Student: Which surface of the target does this nanobody cover?

Tutor: A mostly helical face, with neighboring strand residues, on a bacterial RelE/ParE family toxin from a type II toxin-antitoxin system. The structures and binding effects are all computed, not measured, and may be mistaken.

Student: The target sequence is: MKLVFSPVAIEDLQRLYIFISERNPSSLKKAAKRLRQAFEILKEHPLIGYELDHLTGIRELLVPFGKGNYVIRYRAEKKRVSIAHLWHSREDREAKEA

The starting nanobody is: DVQLVESGGGLVQAGGSLGLSCAASGTIDDVYFVGWYRQAPGKQREMVATSGEGGMEIYADSAKGRFTISRDNAKNTVYLQMNSLKPEDTAVYYCNYLIQRRSGPARLYWGQGTQVTVSS

Folding the sequences together gives this model.
Amino acid sequence: MKLVFSPVAIEDLQRLYIFISERNPSSLKKAAKRLRQAFEILKEHPLIGYELDHLTGIRELLVPFGKGNYVIRYRAEKKRVSIAHLWHSREDREAKEA
Amino acid sequence: DVQLVESGGGLVQAGGSLGLSCAASGTIDDVYFVGWYRQAPGKQREMVATSGEGGMEIYADSAKGRFTISRDNAKNTVYLQMNSLKPEDTAVYYCNYLIQRRSGPARLYWGQGTQVTVSS
Repeated sequence: MKLVFSPVAIEDLQRLYIFISERNPSSLKKAAKRLRQAFEILKEHPLIGYELDHLTGIRELLVPFGKGNYVIRYRAEKKRVSIAHLWHSREDREAKEA
Repeated sequence: DVQLVESGGGLVQAGGSLGLSCAASGTIDDVYFVGWYRQAPGKQREMVATSGEGGMEIYADSAKGRFTISRDNAKNTVYLQMNSLKPEDTAVYYCNYLIQRRSGPARLYWGQGTQVTVSS
């Protein structure tokens, strides 16, 4: 199964790495490895995430890390897994508190 | 600080090939992502190819099968081999690096750009 990132998802990855490095630089390598492992899981088990919308086929995979989760929003397609968005749940909480 | 220098651009006929390079210099600890982007006149900058940790490689649909990203970590250099070039590939090509600095957060660095022109 192919793994495809939207342009927004690439920007999300870069933002996520910067976010983690600002809060806990020593954990960025572990976070990156955890994300890479999650992407491999989606390639092998594309339906493992929770289905958010049956009509669009959008799913979410929650990946525990630190005091929250990475959230990978994706679609399982016939020949590929398409990553639409990703973030860490702490990003949302911190943004609301600002 | 970190400086990026692109090279390898130029004029080529449709169907031809070009190799771009982007060398990073300065204080570099870890490189998490390297990528190539392009911007044609009147268009927004778009991702062409990205290489991440663990050998992750991501290509835009327009580049798949024709372009290959590679990197030489010892030289802190990323490459883009472009084959079967089309006039629609005409653009300024930019590299970027997401670099972990020795102290402080990771930072995204961009090159100045190199012009690629594909004539019909």

Numbering runs sequentially along each chain, with no antibody scheme. Each trial mutates the baseline, the best binder so far. What does Y32->G do?

Tutor: It ranks far lower. In CDR1, binder Y32 rests against target Y17 and L28. Glycine removes the ring, probably costing that packing, and the binder cannot be placed reliably.

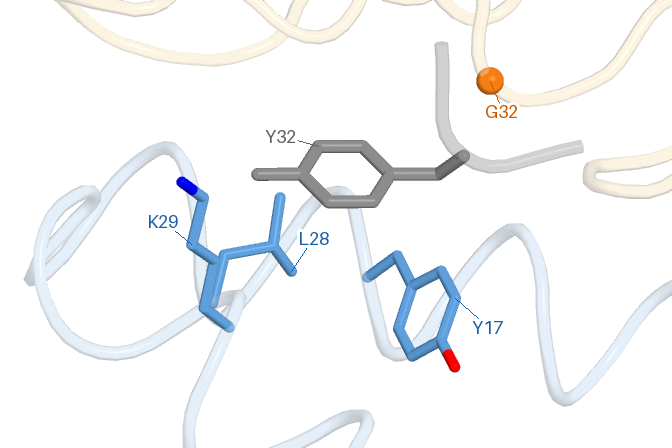
Y32->G near target Y17, L28 and K29, with the old side chain in gray, the new in orange and target residues in blue. The close-ups each come from a single predicted structure, whose polar contacts are dashed; some don't hold up in repeat predictions, and the text doesn't count them.

Student: And D30->L + Y32->R?

Tutor: Predicted affinity is lower. Binder D30 grazes target K29, so the mutations remove an acid near a lysine and replace the Y32 ring with a positive side chain. Either could hurt, and the new pose is uncertain.

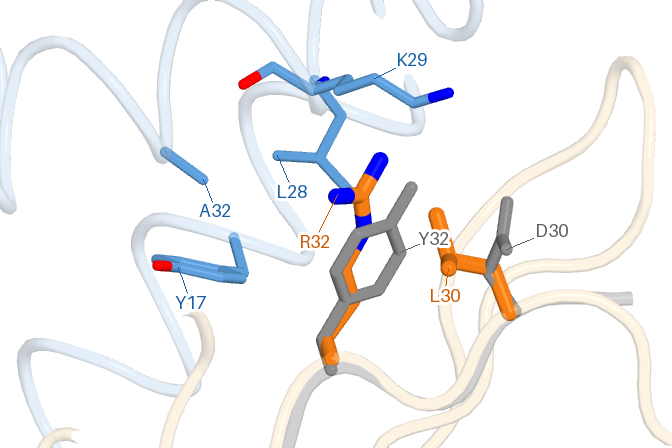
D30->L + Y32->R beside target Y17, L28, K29 and A32.

Student: What about E53->D + A106->M + L108->I?

Tutor: That is computed to be strongly unfavorable. Binder E53 skirts target K29, A32 and R36, the backbone of binder A106 hydrogen-bonds to target S21, and binder L108 meets target Q14. No dependable pose emerges, and no mutation can be singled out.

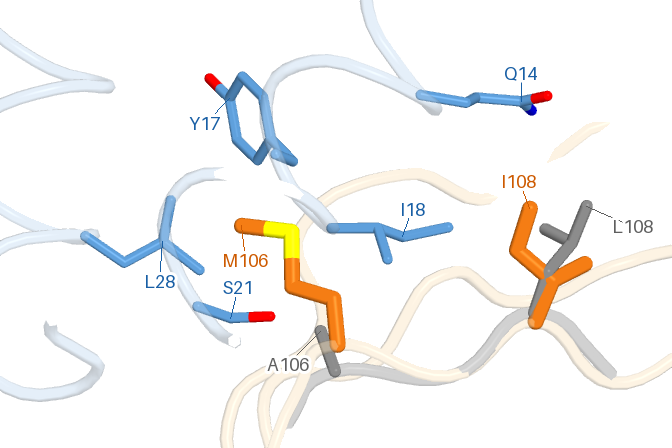
A106->M + L108->I overlaid on the earlier pose, with target Q14, Y17, I18, S21 and L28.

Student: How does G52->V fare?

Tutor: It ranks much higher and becomes the baseline. Neither residue at this CDR2 position holds a steady target contact, but binder Y32 now also reaches target K29 and A32, and binder F33 reaches target Q14. Valine may act indirectly by stiffening the loop.

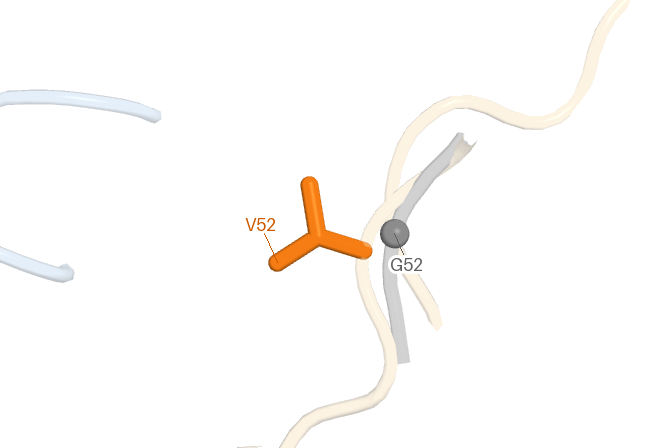
G52->V, with no target residue near enough to draw.

Student: And S103->T + L108->I?

Tutor: Predicted affinity is essentially unchanged, so the baseline stays. In CDR3, either residue at 103 only brushes target P25, while 108 trades a now faint contact with target Q14 for packing against target I18.

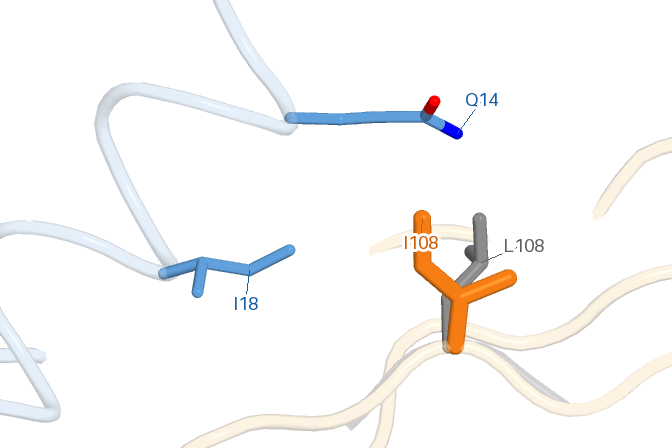
L108->I with target Q14 and I18.

Student: What comes of F33->I + G55->E + R107->Q?

Tutor: The set is computed to be favorable and is carried forward. Isoleucine keeps the phenylalanine's contacts with target L13, Q14 and Y17. Binder E55 reaches target R36, plausibly a good charge match, while 107 still has no lasting contact. Binder T50 and L108 also settle against target I10 and Q14, respectively. The credit cannot be divided.

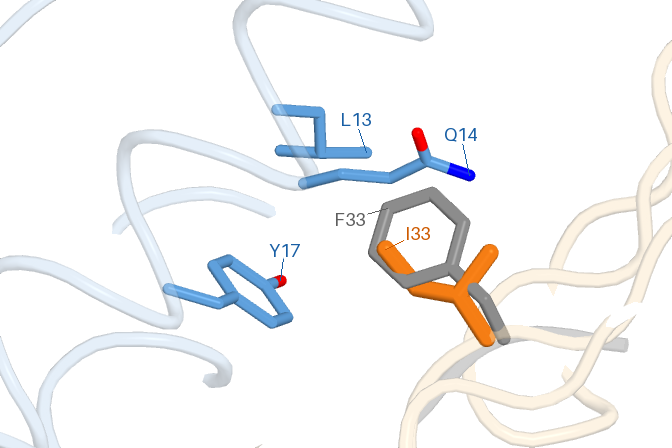
F33->I among target L13, Q14 and Y17.

Student: What about I58->T?

Tutor: Predicted affinity is higher, and this is the new baseline. Binder I58 lies against target F5 and I10. Threonine gives up I10 but stays against F5 and hydrogen-bonds to its backbone, which may suit a strand with an available polar group. Binder M47 gains target P7 and binder V52 gains target F5, though binder Y32 loses target K29 and binder K64 nears the similarly charged target R80.

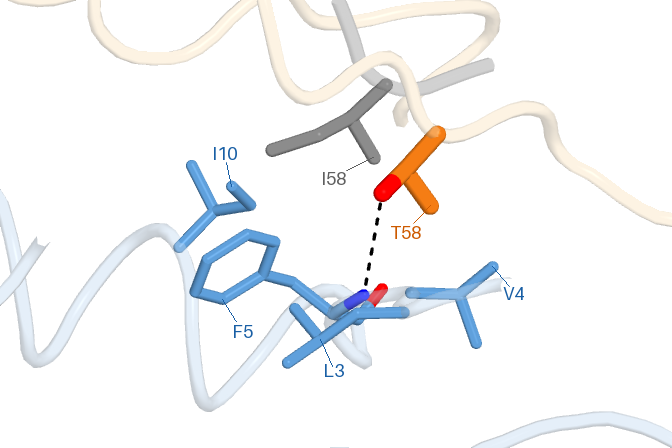
I58->T alongside target L3, V4, F5 and I10.

Student: And V52->N + E57->D + A106->S?

Tutor: This ranks far lower. In the baseline, binder V52 contacts target F5 and L13, binder E57 grazes target L3, and binder A106 bonds through its backbone to target S21. Polar asparagine may fit that hydrophobic spot poorly, but the pose is unresolved and the other mutations could contribute.

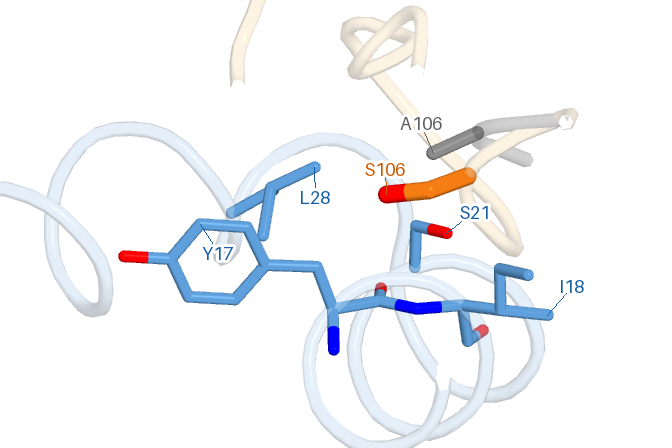
A106->S overlaid on the earlier pose, with target Y17, I18, S21 and L28.

Student: How does Y32->R + T50->I + N96->I do?

Tutor: Predicted affinity is much lower. Beforehand, binder Y32 covers target Y17, L28 and A32, binder T50 meets target I10, and binder N96 lightly touches target Q14. Losing the ring is one plausible cause, though the variant has no trustworthy placement.

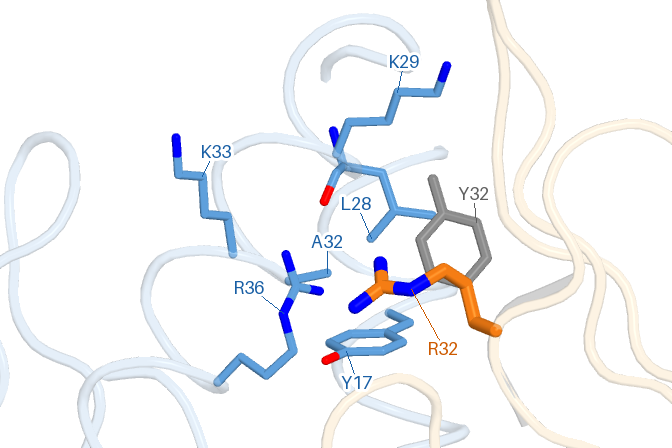
Y32->R overlaid on the earlier pose, with target Y17, L28, K29, A32, K33 and R36.

Student: What does D30->N do?

Tutor: It is computed to be strongly unfavorable. In this baseline, binder D30 forms a salt bridge with target K29. Asparagine is similar in size but neutral, suggesting that the charge matters. The new contacts are uncertain.

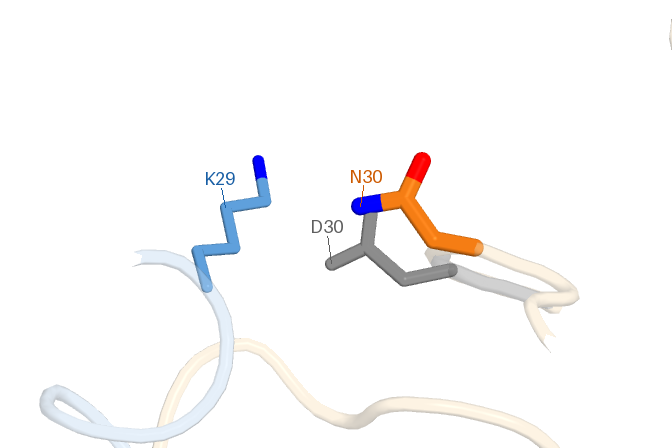
D30->N overlaid on the earlier pose, with target K29.

Student: And G104->R?

Tutor: It ranks much lower. Binder G104 just brushes target P25, whereas arginine finds no steady partner and the binder shifts. The contacts explain little here; perhaps CDR3 needs glycine's flexibility.

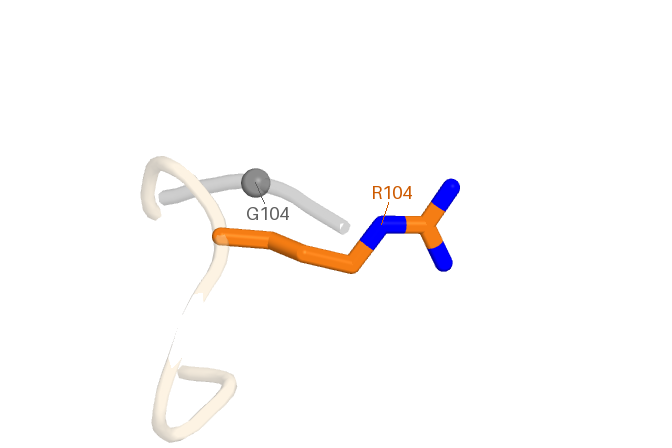
G104->R with the old binder overlaid on the new pose and no target residue near enough to draw.

Student: What about Y32->R alone?

Tutor: Predicted affinity is lower. Arginine keeps target Y17 but loses L28 and A32. The bridge from binder D30 to target K29 also goes, as does binder T58's packing against target F5, although binder E55 gains a bridge to target R36. A flexible cation seems a poor substitute for the ring.

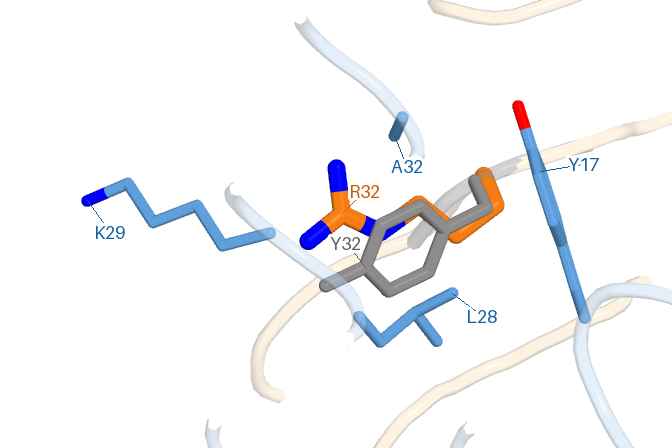
Y32->R facing target Y17, L28, K29 and A32.

Student: And Y32->N + T50->I + G104->R?

Tutor: The combination ranks far lower. Binder N32 retains only target Y17, while 50 still meets target I10 and 104 still grazes target P25. A new hydrogen bond from binder N96 to target Q14 and packing of binder L108 against target I18 do not compensate. Earlier trials cast suspicion on both 32 and 104.

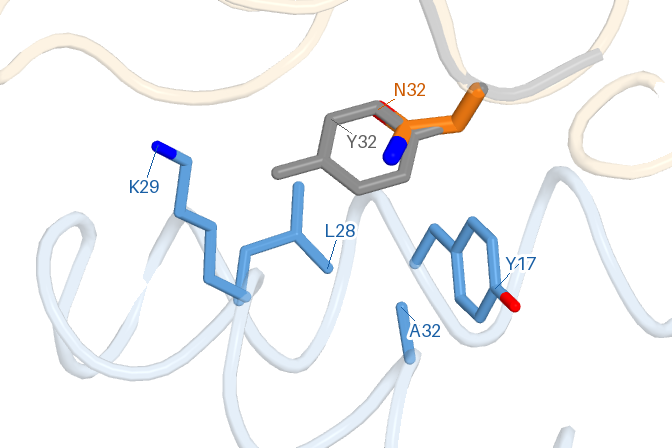
Y32->N facing target Y17, L28, K29 and A32.

Student: How does L98->I fare?

Tutor: It is computed to be highly unfavorable. Binder L98, in CDR3, nestles against target Y17 and I18. Isoleucine branches closer to the backbone, which may spoil the fit, and no reliable pose results.

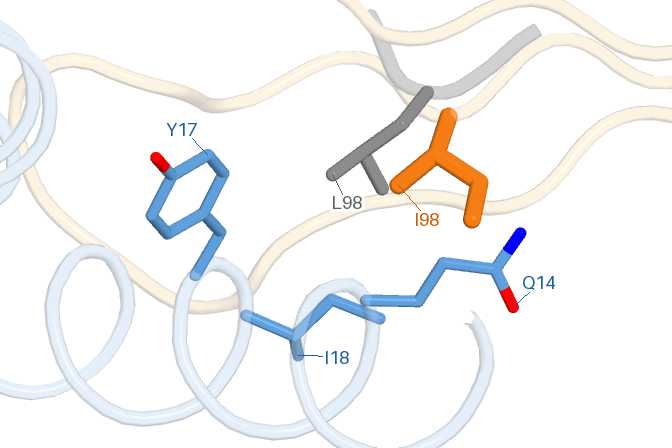
L98->I overlaid on the earlier pose, with target Q14, Y17 and I18.

Student: And L98->V?

Tutor: Predicted affinity is again much lower, with the placement in doubt. Valine shares that early branch and is shorter, so target Y17 and I18 appear to need leucine's shape as well as its hydrophobicity.

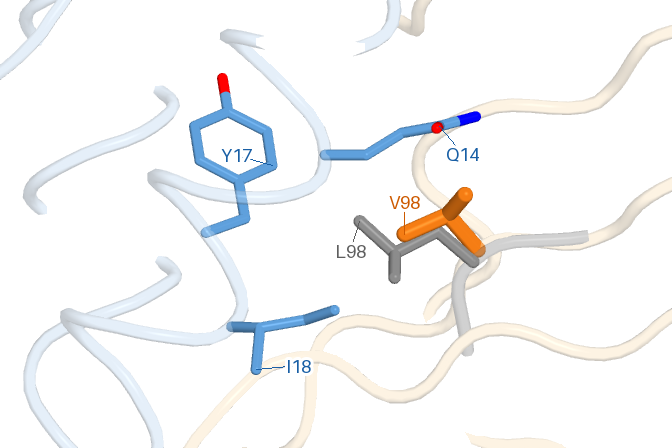
L98->V overlaid on the earlier pose, with target Q14, Y17 and I18.

Student: What about M56->F + P105->A?

Tutor: It ranks higher and becomes the baseline. Binder M56 contacts target F5 and F39; phenylalanine keeps both and adds target L3, R36, E40 and K43. Binder A105 meets target S21 and E22 as proline does, while binder T58 loses its packing against target F5. The broad ring spanning strand and helix is a plausible cause, but neither mutation is tested alone.

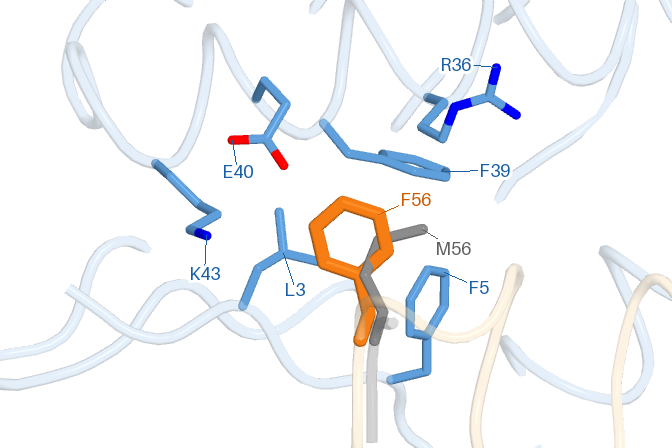
M56->F among target L3, F5, R36, F39, E40 and K43.

Student: Which design is best overall?

Tutor: That one, which ranks far higher than the start and has a confidently predicted interface. It carries F33->I + G52->V + G55->E + M56->F + I58->T + P105->A + R107->Q.

Its sequence is: DVQLVESGGGLVQAGGSLGLSCAASGTIDDVYIVGWYRQAPGKQREMVATSVEGEFETYADSAKGRFTISRDNAKNTVYLQMNSLKPEDTAVYYCNYLIQRRSGAAQLYWGQGTQVTVSS

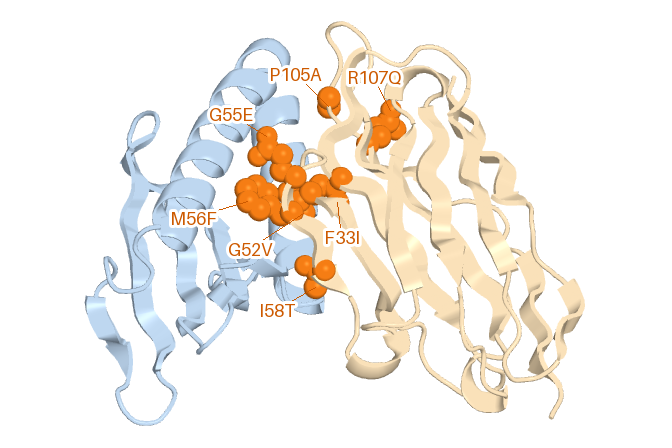
The whole final complex, with the target pale blue, the binder pale orange and side chains that differ from the start as orange spheres.

Student: So what does this target want from a binder?

Tutor: The predictions favor closely fitted hydrophobic side chains around target Y17: tyrosine at binder 32 and leucine at 98, with isoleucine accepted at 33. Near target F5, they favor valine at binder 52, a hydrogen-bonding threonine at 58 and probably an aromatic ring at 56.

Acids complement the target's basic residues in the model, with binder D30 bridging to target K29 and, though never tested singly, binder E53 and E55 to target R36. The backbone of binder A106 holds target S21.

The predictions argue against removing the ring at binder 32, neutralizing 30, putting a beta-branched residue at 98 or replacing glycine 104 with arginine.